An aspartate on a helix of the target, a DUF3791 domain-containing protein from Coriobacteriia, is the landmark of this site: a tryptophan, a tyrosine and a lysine of the starting nanobody all converge on it.

Target sequence: MGFLTGWCNEQTGCEGDYMAQSKNDAIFFVVWLLNHVAREWGKSTAETYRLLESVDIVSGYLYPSYDVLHAMGREALVEDVTLLARKRGLSV

Starting nanobody: QVQLQESGGGLVQPGGSLRLSCAASGFTDEFDLDSWVRQAPGEGREWVSVIRLIGDRTYYVDSVKGRFTIARDNVKNTLYLLMDSLKSDDTAVYYCAKYSFDPGSPVKKYWGQGTQVTVSS

All structures and outcomes here come from a structural model, so they are plausible predictions that no experiment has checked. Each candidate carries edits to the incumbent, the best design so far, and is compared with it. Numbering is sequential along each chain, and residues belong to the binder unless marked as the target's.

## Candidate 1

Phe101Val, Asp102Ser, Pro103Leu and Val107Thr, all in CDR3, rank far better and give a new incumbent. Val101 keeps the old ring's contact with target Tyr61 but leaves target Ser65, while Leu103 reaches target Asp56 as well as Arg88. Ser102 grazes target Arg88, where removing an acid costs no steady contact.

Thr107 trades packing against target Pro64 for hydrogen bonds to the target Gly60 backbone, through both its main chain and its hydroxyl. These may anchor the loop, but the pose also shifts, and no single edit can take the credit.

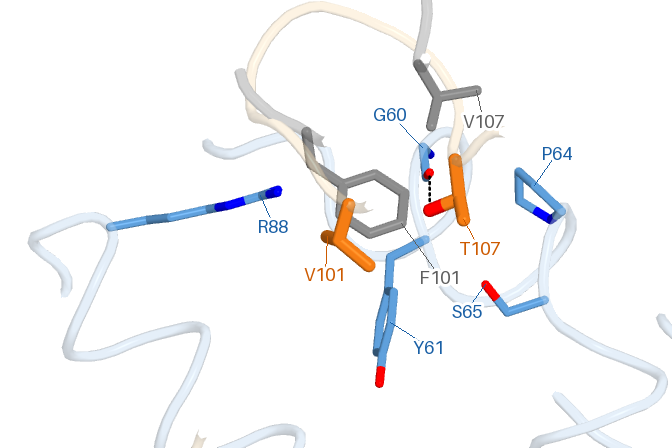
Val107Thr and Phe101Val near target Gly60, Tyr61 and Pro64, with old side chains gray, new ones orange and target residues blue. The close-ups each come from a single predicted structure, whose polar contacts are dashed; the text goes by what most predictions agree on, which may be fewer bonds.

## Candidate 2

With Gly55Asp, Leu103Val, Pro106Leu and Lys108Val, predicted affinity decreases sharply. The model cannot place this binder reliably, so its contacts are unknown. In the incumbent, only Leu103 among these positions packs firmly against the target. Shortening it may matter, as may replacing glycine and proline, which often set loop shape.

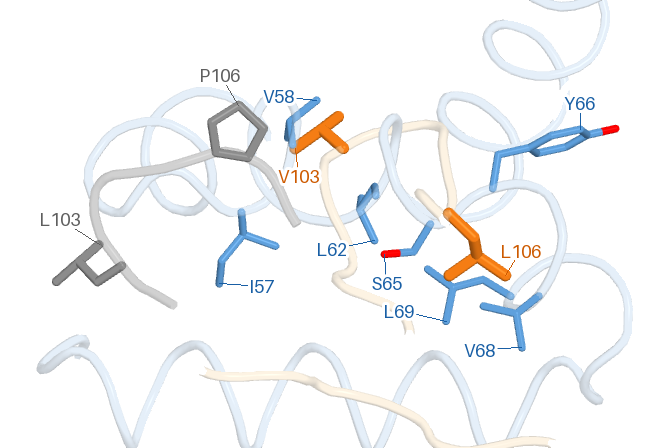
Pro106Leu and Leu103Val, overlaid on the incumbent's pose, with target Ile57, Leu62 and Tyr66.

## Candidate 3

Phe31Ile, Arg52Tyr, Pro106Tyr and Thr107Gly rank far worse, leaving the pose uncertain. The incumbent's Phe31 rests on target Leu84, and Arg52 forms a salt bridge with target Asp80. Tyrosine cannot supply that charge, and glycine lacks the hydroxyl of Thr107, so several losses could contribute.

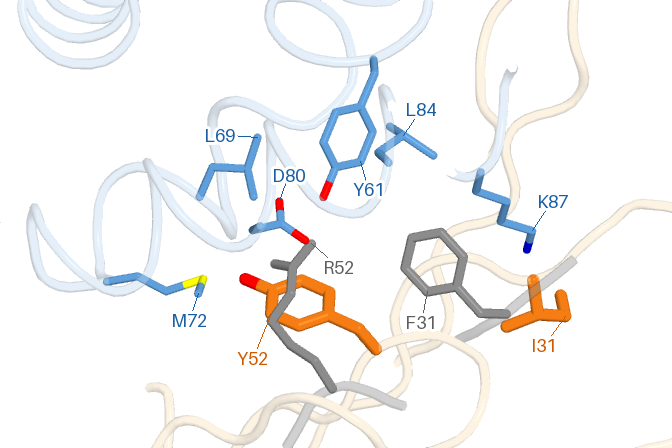
Arg52Tyr and Phe31Ile with target Tyr61, Met72, Asp80 and Leu84.

## Candidate 4

Asp29Ser leaves the ranking essentially unchanged and is not kept. Neither side chain at this CDR1 position holds a steady target contact. Arg52 gains a hydrogen bond to the target Ala76 backbone, with no evident benefit.

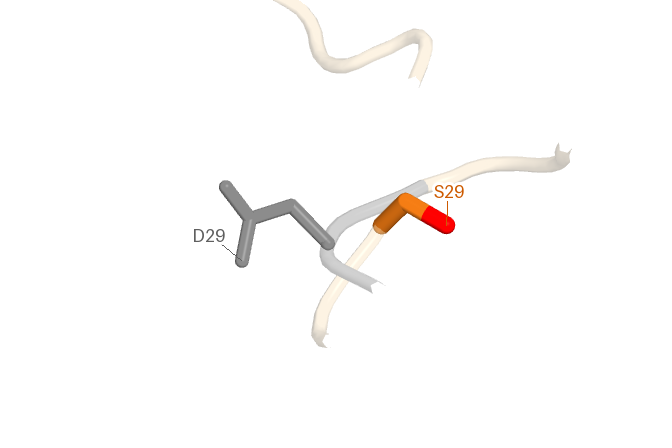
Asp29Ser, with no target residue near enough to draw.

## Candidate 5

Ser105Leu is predicted to destabilize the complex and is dropped. This CDR3 serine brushes target Gly60, whereas leucine finds no lasting partner. The pose shifts, separating Leu103 from target Asp56 while Trp47 and Thr107 gain contacts. These mixed changes do not clearly explain the decline.

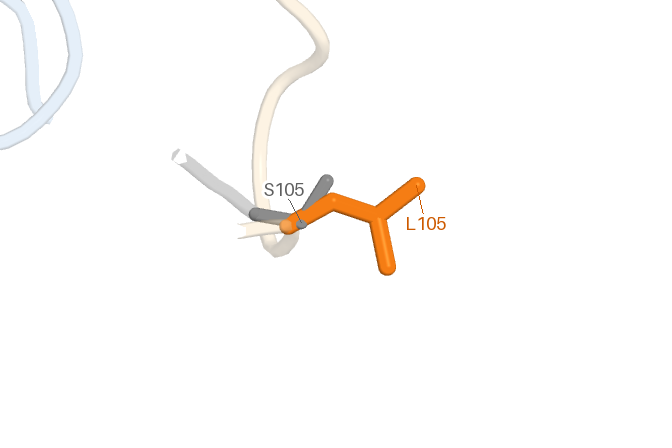
Ser105Leu, with no target residue within drawing range.

## Candidate 6

Predicted affinity increases with Asp34Met, Ile54Gly, Gly104His and Lys109Ser, and all four carry forward. None of the new residues steadily touches the target, and Ser109 gives up the lysine's salt bridge to target Asp67 and hydrogen bond to target Pro64.

The gain may be indirect. As the pose shifts, Leu33 and Tyr59 lose some contacts, but in CDR1 Glu30 pairs with target Lys87 and Phe31 settles against target Leu83 and Lys87.

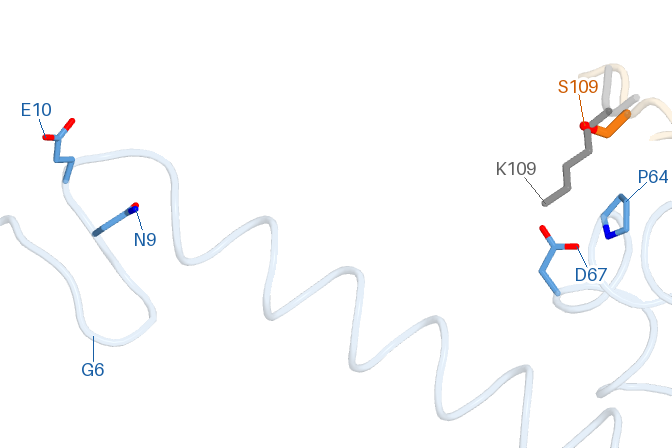
Lys109Ser with target Pro64 and Asp67.

## Candidate 7

Phe31Pro, Leu33Val, Ser35Gly and Tyr99Asn are predicted to destabilize the complex greatly, and no dependable pose emerges. In the incumbent, Phe31 covers target Leu83 and Leu84, Leu33 meets target Val68 and Met72, and Tyr99 lies against target Asp67 and Val68. Smaller side chains probably cover this largely hydrophobic surface poorly.

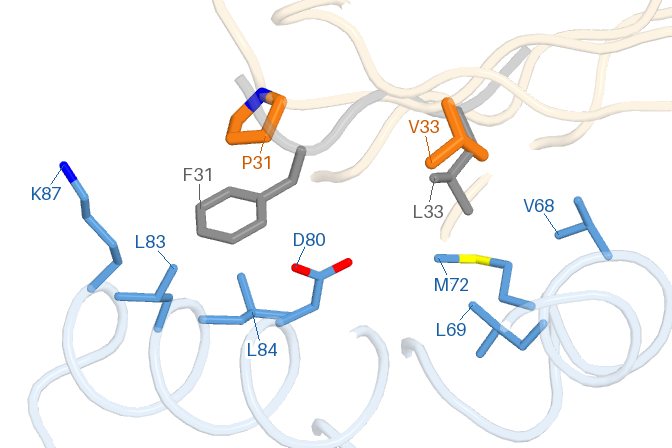
Phe31Pro and Leu33Val, overlaid on the incumbent's pose, with target Val68, Met72, Leu83 and Leu84.

## Candidate 8

The combination of Arg52Lys, Arg57Trp, Tyr99Lys and Val101Asn ranks far worse and cannot be positioned with confidence. Lysine preserves the charge at 52, but tryptophan cannot replace the salt bridge from Arg57 to target Glu79. The Tyr99 ring also goes, and polar asparagine may fit badly where Val101 touches target Tyr61 and Leu84.

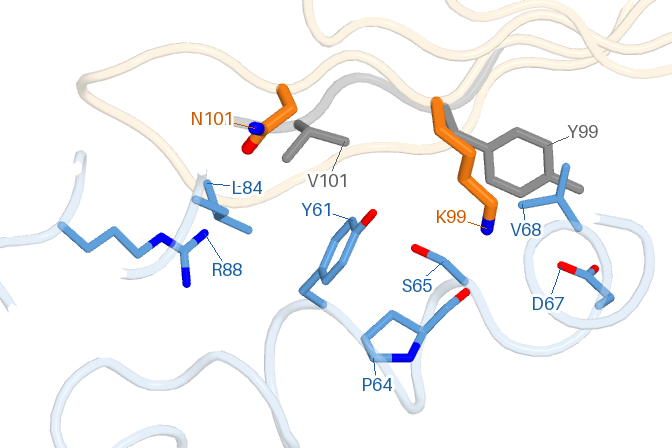
Tyr99Lys and Val101Asn, overlaid on the incumbent's pose, with target Tyr61, Asp67 and Val68.

## Candidate 9

Leu33Pro ranks about level, so the incumbent stays. Proline loses this CDR1 leucine's packing against target Val68 and Met72, and the binder adopts a different pose. The contacts do not explain the tie, which shows that similar rankings can conceal different structures.

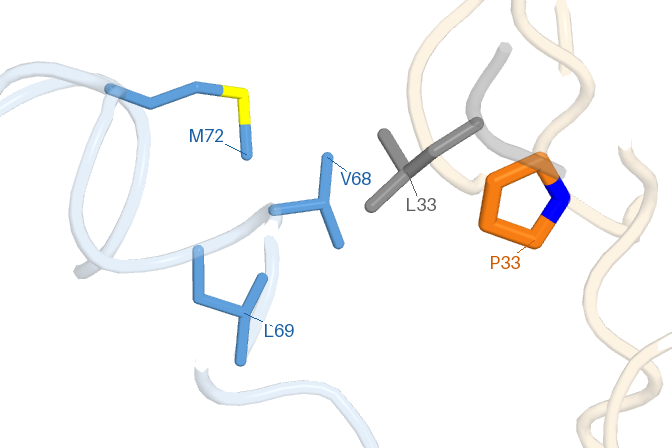
Leu33Pro with target Val68, Leu69 and Met72.

## Candidate 10

After Ser35Tyr, Tyr99Phe, Ser102Arg and Leu103Val, predicted affinity decreases steeply, and the pose is unresolved. Phenylalanine lacks the hydroxyl through which Tyr99 bonds to target Asp67. Tyr35 may also crowd target Val68, and Arg102 could bring a repelling charge near target Arg88.

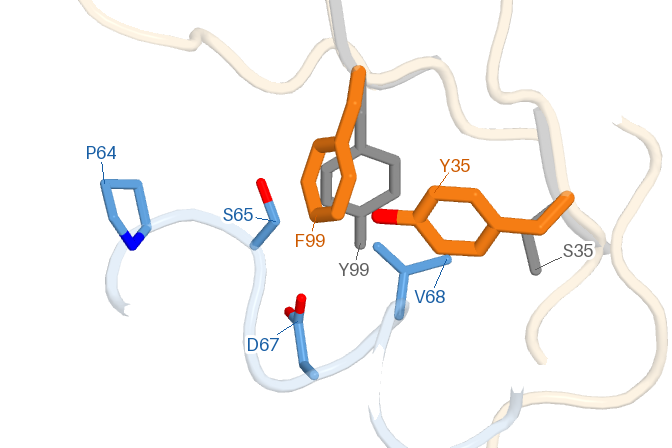
Tyr99Phe and Ser35Tyr, overlaid on the incumbent's pose, with target Asp67 and Val68.

## Candidate 11

Ser100Glu, Ser102Asp, Thr107Val and Lys108Gln leave predicted affinity about the same and are not retained. Positions 100 and 108 stay out of steady contact. The backbone hydrogen bonds from 102 to target Arg88 and from 107 to target Gly60 survive the new side chains. Val107 loses the hydroxyl's bond but leans on target Tyr61, perhaps a fair exchange.

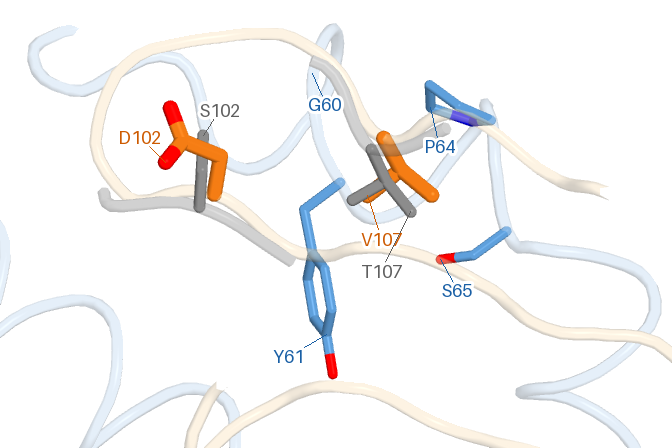
Thr107Val and Ser102Asp with target Gly60, Tyr61 and Pro64.

## Candidate 12

Val50Ile, Tyr59Val, Tyr99Phe and Leu103Phe rank far worse, with no trustworthy placement. In the incumbent's CDR2, Val50 fits against target Val68 and Met72, while Tyr59 spans target Met72, Gly73 and Ala76. Valine probably cannot match that ring's reach, and the Tyr99 hydroxyl is again missing.

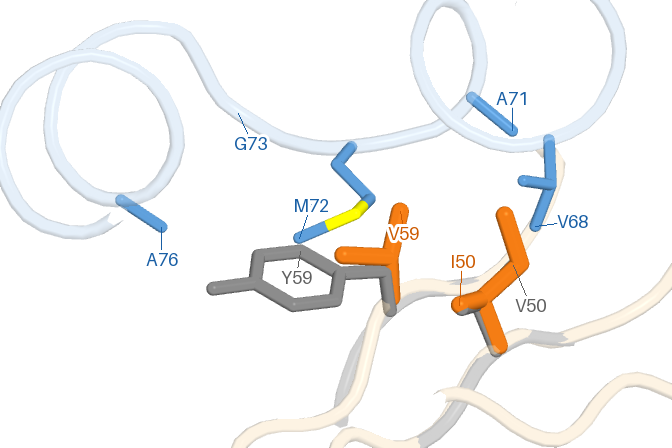
Tyr59Val and Val50Ile, overlaid on the incumbent's pose, with target Val68, Met72 and Ala76.

## Candidate 13

Together, Glu30Tyr, Val50Tyr, Arg52Asn and Ser102Trp are predicted to destabilize the complex severely. The new contacts cannot be determined, but the edits remove the charges that pair Glu30 with target Lys87 and Arg52 with target Asp80. Tyrosine may also be too bulky for the space Val50 occupies.

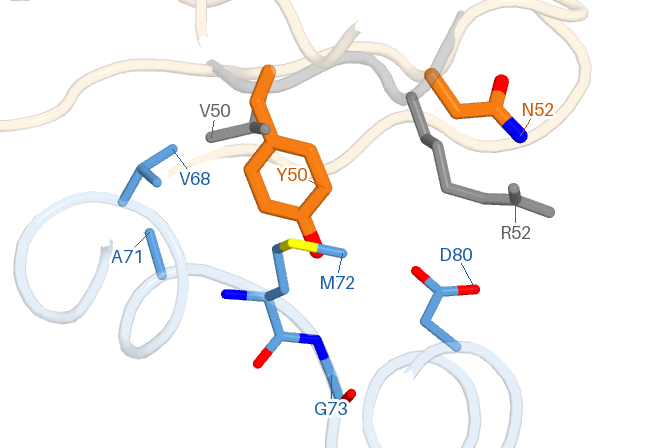
Val50Tyr and Arg52Asn, overlaid on the incumbent's pose, with target Val68, Met72 and Asp80.

## Candidate 14

Leu103Lys ranks better and becomes the incumbent. Leucine contacts target Lys87 and makes a backbone hydrogen bond to target Arg88, whereas lysine packs against that arginine. Two positive residues are unlikely partners, though their long hydrocarbon stems can touch.

The benefit may arise elsewhere: Asp29 gains a salt bridge to target Lys87, and Tyr59 leaves target Ala76 to pack against target Ala71 and bond to its backbone.

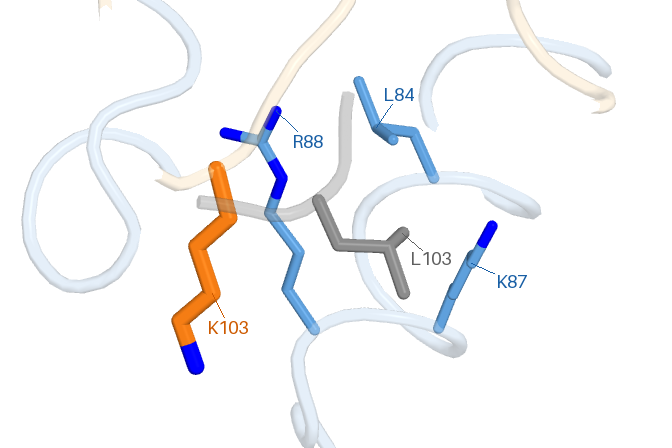
Leu103Lys with target Leu84, Lys87 and Arg88.

## Candidate 15

Val50Tyr, Arg52Ser, Arg57Phe and Tyr99Phe bring a large decrease in predicted affinity, and the model settles on no reliable arrangement. The edits remove both arginines facing target Glu79 and Asp80, along with the hydroxyl facing target Asp67. Leaving these acids unpartnered is a likely cost, possibly compounded by crowding at 50.

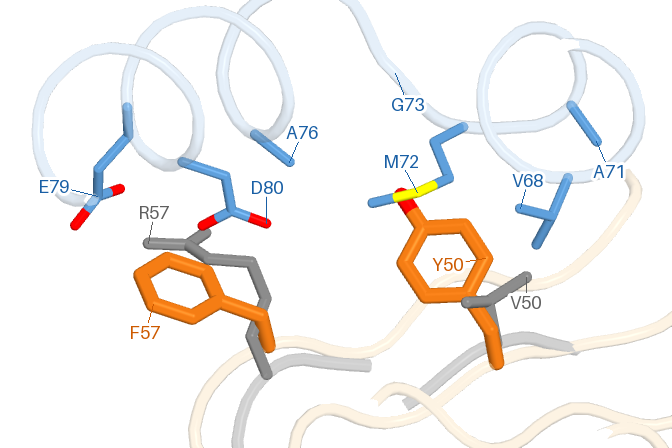
Arg57Phe and Val50Tyr, overlaid on the incumbent's pose, with target Met72, Glu79 and Asp80.

## Candidate 16

With Ser100Asp, Lys103Leu, His104Tyr and Ser109Pro, the design ranks far worse and its pose is in doubt. Of the replaced residues, only Lys103 steadily contacts the target, and earlier incumbents tolerate leucine there. Contacts therefore do not explain so large a fall, although proline might distort CDR3.

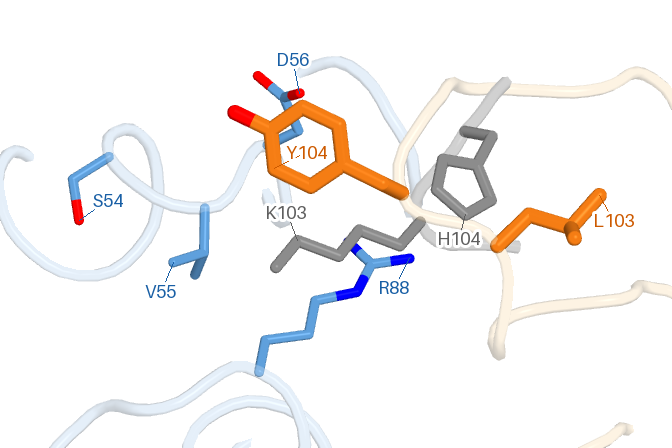
Lys103Leu and His104Tyr with target Asp56 and Arg88.

## What the predictions favor

Candidate 14 is the best overall, ranking far better than the start with a confidently modelled interface. It carries Asp34Met, Ile54Gly, Phe101Val, Asp102Ser, Pro103Lys, Gly104His, Val107Thr and Lys109Ser.

Final sequence: QVQLQESGGGLVQPGGSLRLSCAASGFTDEFDLMSWVRQAPGEGREWVSVIRLGGDRTYYVDSVKGRFTIARDNVKNTLYLLMDSLKSDDTAVYYCAKYSVSKHSPTKSYWGQGTQVTVSS

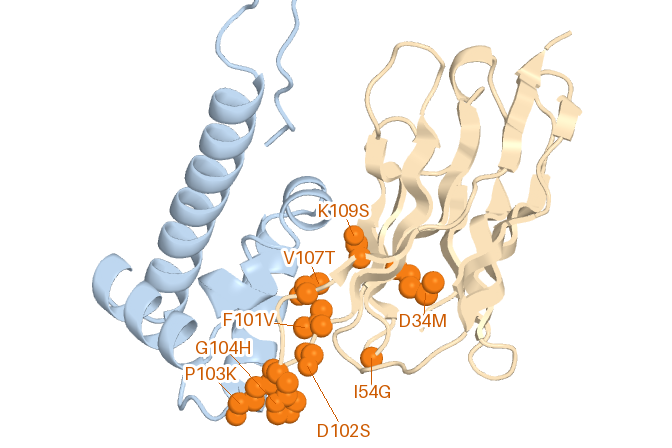
The final complex, with the target pale blue, the binder pale orange and side chains that differ from the start as orange spheres.

The predictions favor a hydrophobic center, with Leu33, framework Trp47, compact Val50 and aromatic Tyr59 covering target Val68, Ala71 and Met72. Around it, they favor complementary polar groups: Tyr99 for target Asp67, Arg52 and Arg57 for the target's Glu79 and Asp80 patch, and acids at 29 and 30 for target Lys87. Phe31 covers the neighboring target leucines.

In CDR3, the preferred design has a small hydrophobic residue at 101 against target Tyr61, lysine at 103, and backbone hydrogen bonds from 102 and 107 that tolerate some side-chain variation.

The predictions disfavor leucine at 105 and every combination tried that replaces Arg52 or Tyr99 or enlarges Val50. Those three positions are only ever edited alongside others, so their individual importance remains an inference.